# Substitutions in a minibinder against a serine hydrolase

The target is a serine hydrolase family protein from Candidatus Wolfebacteria.

Target sequence: MKQRIFIVHGWSAAPDREWFPWLADQLEPYGLAVHIPAMPDTMRPTIDEWVGALHTEIGELRSTDILVGHSIGCQTILRYLELYGDGVSVPVIFVAGWFSLQGLENAEEEDIARPWLDTAINLAFVRERCRPLCVILSDNDPYVALDENKRLFEDRLGGFVTVMHDMGHFSEAAGIYELPIVRDSILKFIL

Starting binder sequence: MTEKELYAKVAEPLYPIALELAKIAKELKKHTFRGTPARLELDTIAFQANRLISKYEQFKKENA

Here is the predicted structure of the unmutated complex.
Amino acid sequence: MKQRIFIVHGWSAAPDREWFPWLADQLEPYGLAVHIPAMPDTMRPTIDEWVGALHTEIGELRSTDILVGHSIGCQTILRYLELYGDGVSVPVIFVAGWFSLQGLENAEEEDIARPWLDTAINLAFVRERCRPLCVILSDNDPYVALDENKRLFEDRLGGFVTVMHDMGHFSEAAGIYELPIVRDSILKFIL
Amino acid sequence: MTEKELYAKVAEPLYPIALELAKIAKELKKHTFRGTPARLELDTIAFQANRLISKYEQFKKENA
Repeated sequence: MKQRIFIVHGWSAAPDREWFPWLADQLEPYGLAVHIPAMPDTMRPTIDEWVGALHTEIGELRSTDILVGHSIGCQTILRYLELYGDGVSVPVIFVAGWFSLQGLENAEEEDIARPWLDTAINLAFVRERCRPLCVILSDNDPYVALDENKRLFEDRLGGFVTVMHDMGHFSEAAGIYELPIVRDSILKFIL
Repeated sequence: MTEKELYAKVAEPLYPIALELAKIAKELKKHTFRGTPARLELDTIAFQANRLISKYEQFKKENA
């Protein structure tokens, strides 16, 4: 039975965007089952639909599973673990994860983001289900204020935060199509 | 020419252009929907412009 990796993409993204295909190619030689589910209604993400889609893709969560999130995909994973993670702890890697956002461009975007910002997560419960938690943040992410979000991941979730230089939102807009730190982190968790 | 002098020769004339590009990109993004090709182009332009702005301003501060 192959060890499974689940990658949850961000707002308005898709399985074939960003560094996700590159990562899948890098992991292929190691015999991992890499899953990058296409999230529903990516232009207007909702908590219920995204968490539900992830749950459907994972089925029964296994202690050998590894979860990888990008931006709102990290929020999706936290909420998934809150609802479906009882009795299991898995390694988790977050890229550009957040508890707060800045720099949204208009009222529509603020309205879409609001439930994700305002709906509480039982972080004490989730902390026990994402061990270890590796968090990768950038010093110039236009949406994710570094100091505030780093502190929260460290203090509330016991995450190990690595701060990278000049990676923006770890997206195509910043020219990021490969992300070796994520590959290297995953390889530490494989059997 | 030193690395510092070469950087200044490149960045100094681009700086006012980067300021204007960042300003224009920010205004135009208000009228785009996230995930469209137009938004991706504007996000890319804004990122590179703001990158140059930040690096040059830090350079000026350090060499004042």

All structures and binding effects described here are computed, and only experiments could confirm them.

## The binder's loop and flanking helices

R34Q+R39L+L40S+R51K is predicted to bind much worse than the starting design. In the starting binder, R34 in the loop rests against the target's W11 and S12, and both it and R39 in helix 2 form salt bridges with target E109. Further along helix 2, L40 contacts target A173 and R51 pairs with target D166. The variant has no reliable pose, so its contacts are unknown, though removing both positive partners of E109 is a plausible cause.

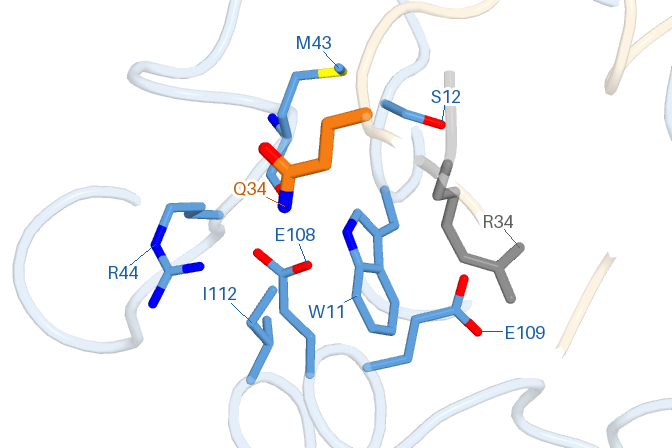
R34Q, laid onto the earlier design's pose near target W11, S12 and E109, with the old side chain gray, the new one orange and target residues blue. Dashes in these pictures mark polar contacts in a single prediction; the text goes by what most predictions agree on, which may be fewer bonds.

With K29H+R34L+R39K+R51N, computed binding also goes down sharply. K29, in helix 1, originally forms a salt bridge with target E105, so every replaced residue had an acidic partner. Only position 39 keeps a full positive charge, and the model cannot place this binder with confidence. Lost charge pairing may be responsible, and the starting design remains the current lead.

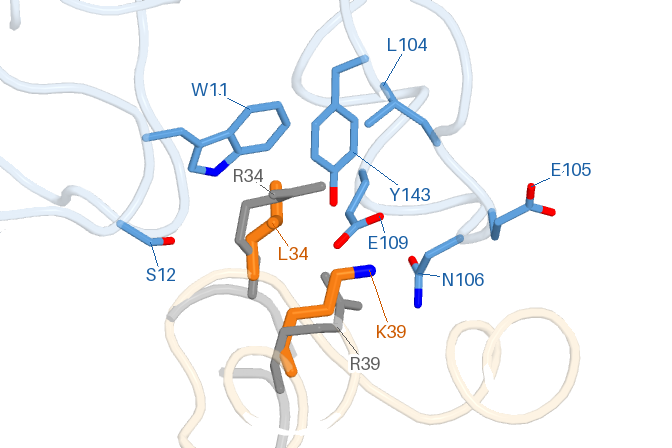
R34L and R39K, with target W11, S12, E105 and E109.

## Helix 2 and the loop near target M43

L40R+L52F is predicted to bind better and becomes the current lead. Position 40 leaves target A173 and lies against target R17, while position 52 has no lasting target contact as either residue. Two neighboring positive charges are not an obvious benefit, although arginines can stack their flat ends. The gain may instead be indirect: binder Q48 now hydrogen bonds to the backbone of A173, and binder D43 no longer sits close to the similarly charged target E105.

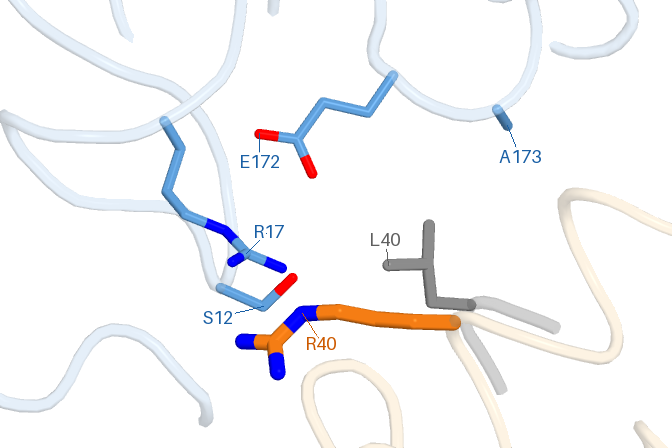
L40R, with target S12, R17, E172 and A173.

F47N+R51F makes the modelled interaction much weaker. In the current lead, the F47 ring lies against target G168 and A174, whereas the smaller, polar asparagine contacts A173 and A174. Phenylalanine at 51 still touches target D166 but cannot reproduce arginine's salt bridge or its hydrogen bond to that residue's backbone. The bond from binder Q48 to A173 also disappears. Either substitution could be costly, since one removes a broad nonpolar surface and the other a charge partner.

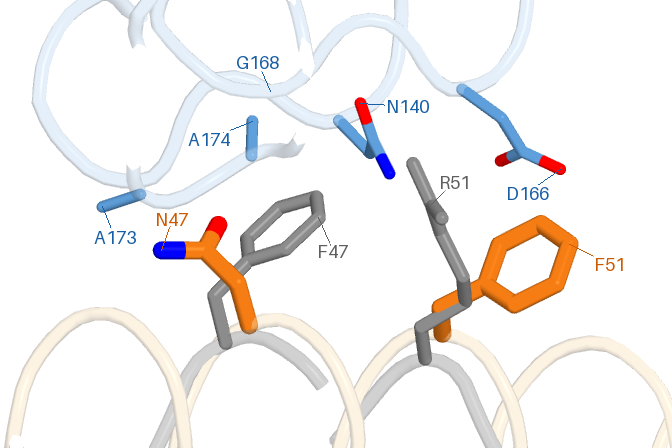
F47N and R51F, with target D166, G168, A173 and A174.

Predicted binding is improved by F33I+K55H, and both substitutions are carried forward. In the binder's loop, F33 lay against target E108, while I33 only grazes target M43. In helix 2, K55 had no persistent contact, but H55 hydrogen bonds to target D166. That added polar partner is the likelier source of the gain, although the two changes are not separated.

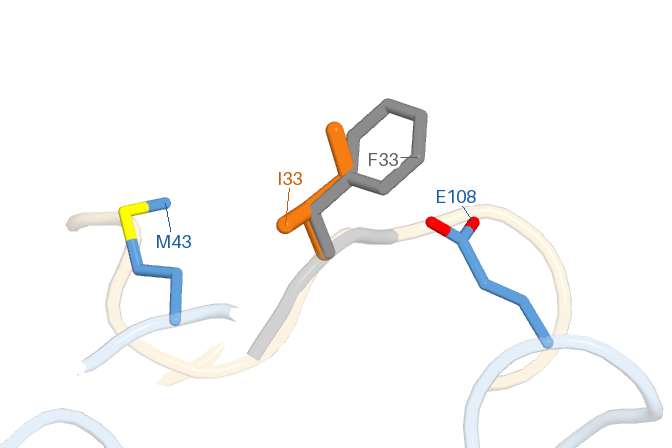
F33I, with target M43 and E108.

T36S+T44V leaves predicted binding essentially unchanged, and the current lead stays. Loop position 36 just brushes target M43 with or without threonine's methyl group. In helix 2, valine replaces the hydroxyl of T44 with a methyl and remains at the edge of target A173. Binder F47 loses a contact with target N140 and Q48 loses its bond to A173, at no evident net cost.

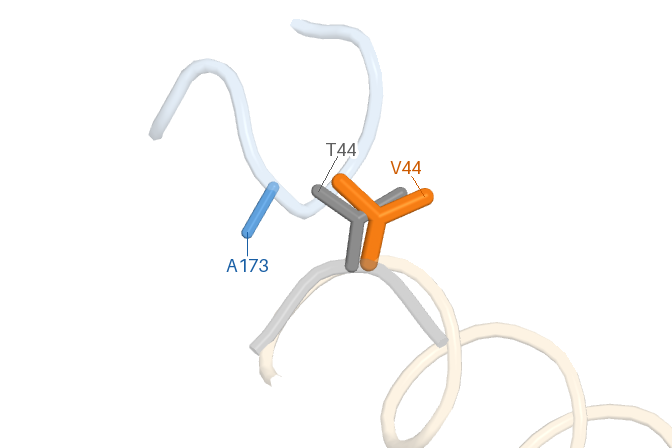
T44V, with target A173.

## Helix 1 and the contacts around target A173

For K23A+T44V, computed binding again holds about level, so neither substitution is kept. Position 23 in helix 1 makes no regular contact with the target, and V44 again only skims target A173. The same F47 and Q48 contacts are lost, while binder R34 gains a hydrogen bond to target Y143. Valine at 44 appears tolerated but brings no clear benefit in either pairing.

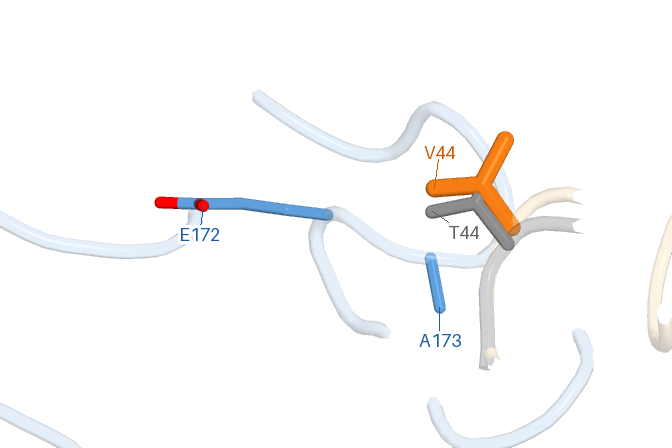
T44V, with target E172 and A173.

K30A+T36A+R39L+F47I is predicted to bind far worse and yields no dependable pose. In the current lead, the K30 backbone hydrogen bonds to target N106, which alanine could in principle also do, and T36 has only a marginal contact. The stronger suspects are R39L, which removes a charge paired with target E109, and F47I, which replaces the ring covering target N140, G168 and A174 with a smaller, branched side chain.

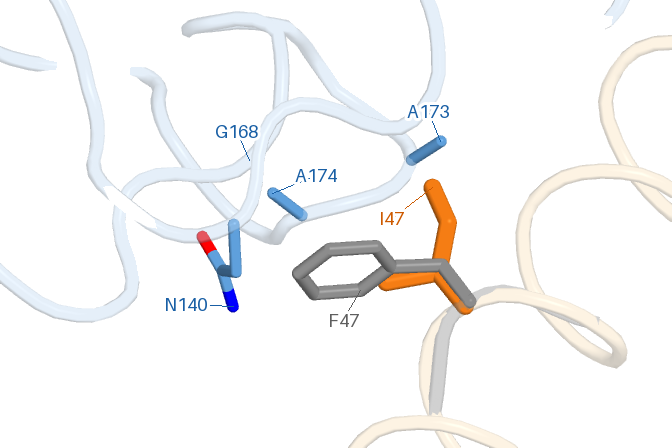
F47I, laid onto the earlier design's pose, with target N140, G168, A173 and A174.

The modelled interaction gets stronger with K9M+L19K+T44V+Q48N, which becomes the current lead. Positions 9 and 19 in helix 1 have no stable target contacts before or after. The shorter N48 gives up glutamine's hydrogen bond to the target A173 backbone, while V44 now sits firmly against A173. Binder F47 gains contact with A173 as it leaves N140, and R34 hydrogen bonds to target Y143.

Closer nonpolar packing around the small alanine may explain the gain. Valine and the Y143 bond both appeared earlier without a benefit, so neither seems sufficient alone.

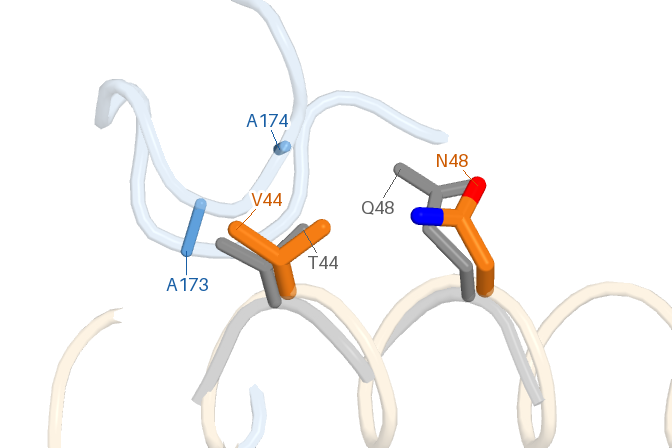
Q48N and T44V, with target A173 and A174.

## The loop and the acidic patch at target E105 and E109

Computed binding goes down with L6K+R34M+R40L+H55K. Methionine at 34 touches target W11 and E109 but loses arginine's salt bridge to E109 and its contacts with S12 and Y143. The reversions at 40 and 55 remove the contact with target R17 and the hydrogen bond to target D166, and binder F47 slips off A173. Position 6 makes no consistent contact either way. With losses spread across the interface, no single substitution can be blamed.

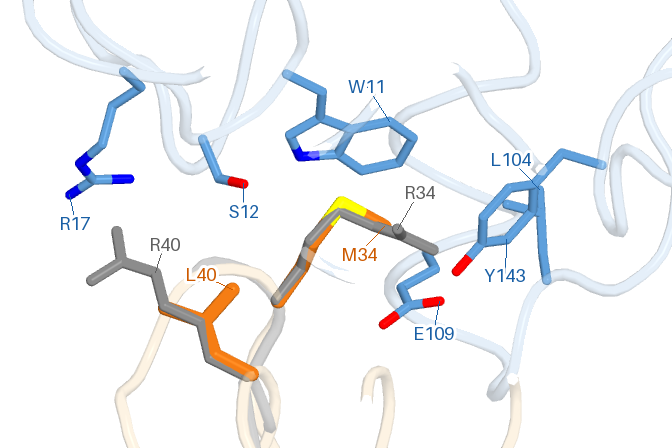
R34M and R40L, with target W11, S12, R17, E109 and Y143.

A8G+T36S is predicted to bind about as well as the current lead, which is retained. Position 8 in helix 1 has no sustained contact with the target, and S36 keeps the same light touch on target M43. Glycine tends to destabilize helices, but no cost to the modelled interaction shows here.

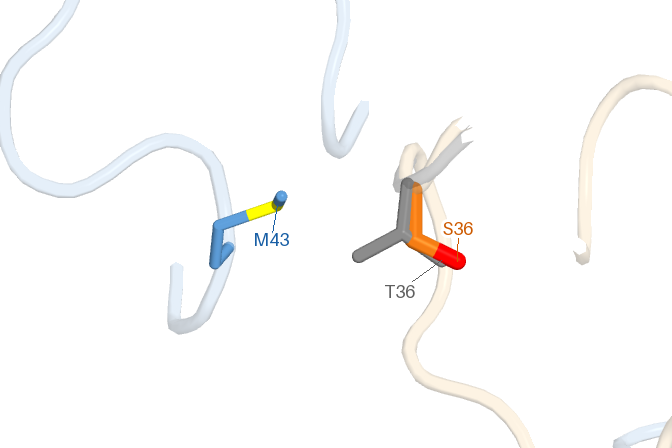
T36S, with target M43.

Predicted binding is greatly reduced by K29I+R34M. Both new side chains stay against the target, I29 at E105 and M34 at W11, S12 and E109, but the salt bridges to both glutamates are gone, as is the hydrogen bond to Y143. Binder K26 and K30 move against E105, while K30 loses its backbone bond to N106, R39 leaves E105 and F47 leaves A173. Nonpolar contact seems a poor replacement for charge pairing when both positions change together.

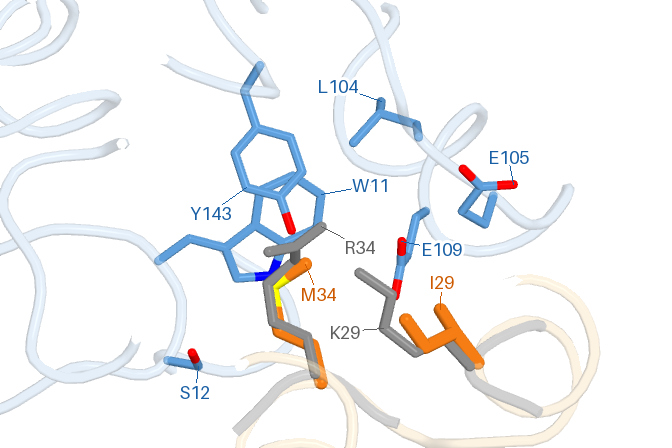
R34M and K29I, with target W11, S12, E105, E109 and Y143.

With K23A+T36S, the modelled interaction stays much the same, and the design is not adopted. Position 23 still has no regular target partner and position 36 still grazes target M43, consistent with both being permissive sites. Binder R34 loses its contact with target S12 without an apparent penalty.

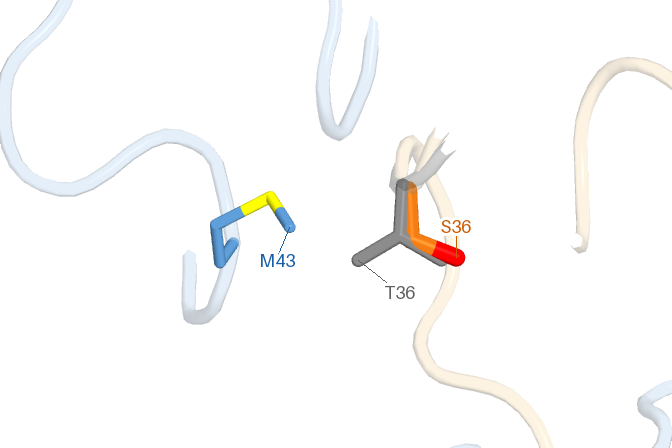
T36S, with target M43.

R34M+T36Q leaves computed binding roughly where it was, so the current lead stands. M34 gives up the salt bridge to target E109 and the hydrogen bond to Y143, but it rests against W11 and Y143, and its backbone hydrogen bonds to E109. Q36 remains at the fringe of target M43. Elsewhere, the binder's T32 backbone bonds to target N106 and I33 meets E108, while F47 leaves A173.

These new loop contacts may compensate for the missing charge. Arginine at 34 is therefore replaceable in this setting, which suggests that K29I contributed to the large loss when it accompanied R34M.

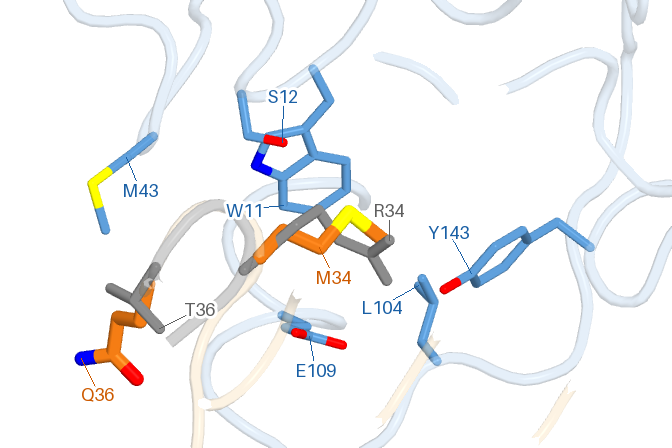
R34M and T36Q, with target W11, M43, E109 and Y143.

## The helix positions facing target E105 and D166

K29R+R51Q is predicted to bind much worse. R29 preserves the salt bridge to target E105 and adds a hydrogen bond to Y143, but binder R34 loses its hold on Y143 and R39 no longer touches E105. Q51 contacts target D166, as R51 does in the current lead, where it no longer forms a salt bridge. The bulkier R29 may displace its neighbors, or neutral Q51 may forfeit a looser attraction to D166; the contacts do not settle which.

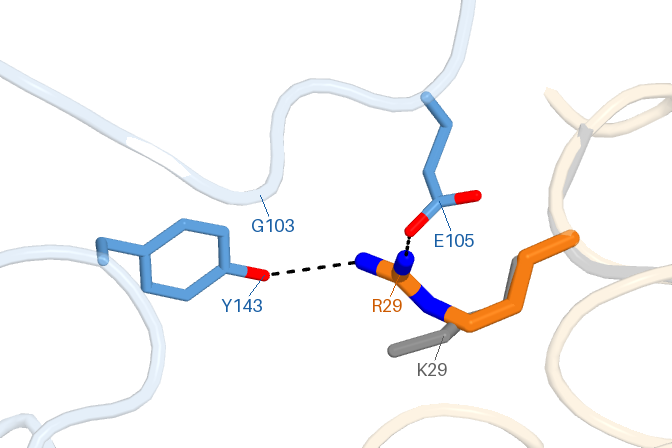
K29R, with target G103, E105 and Y143.

Computed binding falls steeply with K26R+K30Q+N48Q+R51F, and no trustworthy pose emerges. In the current lead, K26 lightly touches target E105, the K30 backbone bonds to N106, N48 skims A173 and R51 lies against D166. Glutamine at 48 was compatible with earlier leads, whereas phenylalanine at 51 again accompanies a large loss. Placing a nonpolar ring beside the acidic D166 is a plausible cause, though the other substitutions may contribute.

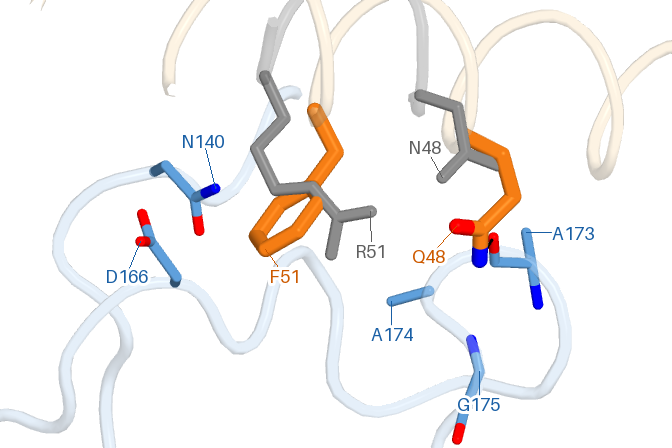
R51F and N48Q, with target N140, D166, A173 and A174.

## What the target wants from a binder

The best design overall carries K9M+L19K+F33I+L40R+T44V+Q48N+L52F+K55H. It is predicted to bind far better than the starting design, and its interface is modelled with confidence.

Final binder sequence: MTEKELYAMVAEPLYPIAKELAKIAKELKKHTIRGTPARRELDVIAFNANRFISHYEQFKKENA

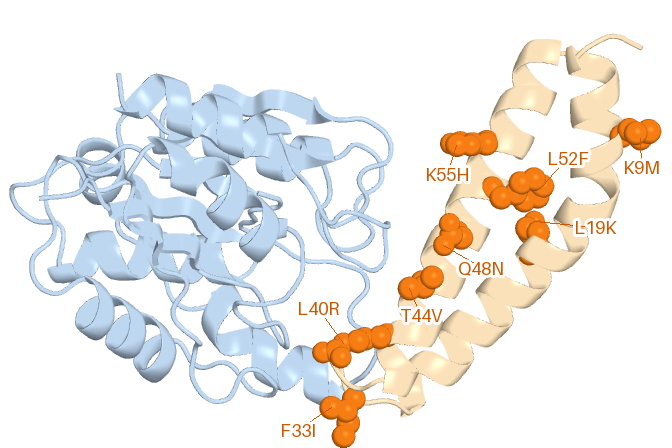
The final complex, with the target pale blue, the binder pale orange and side chains that differ from the start shown as orange spheres.

The predictions favor positive side chains facing the target's acidic patch: binder K29 at E105, and R34 and R39 at E109, supported by the K30 backbone bond to N106. R34 also reaches target W11, S12 and Y143, although methionine can stand in for it in a design with additional loop contacts.

Along helix 2, they favor nonpolar packing, with the F47 ring over target G168, A173 and A174 and V44 against A173. Target D166 is best served by R51 together with a hydrogen bond from H55. R40 beside target R17 belongs to an improved design, but its own contribution is uncertain. Binder positions 8, 23 and 36 tolerate the small residues tried without a predicted gain.

The main things to avoid are removing several charge partners at once and replacing K29, R39, F47 or R51. Every design that alters one of these positions is predicted to bind far worse, even when the charge is conserved, but none changes it alone, so their individual importance remains an inference.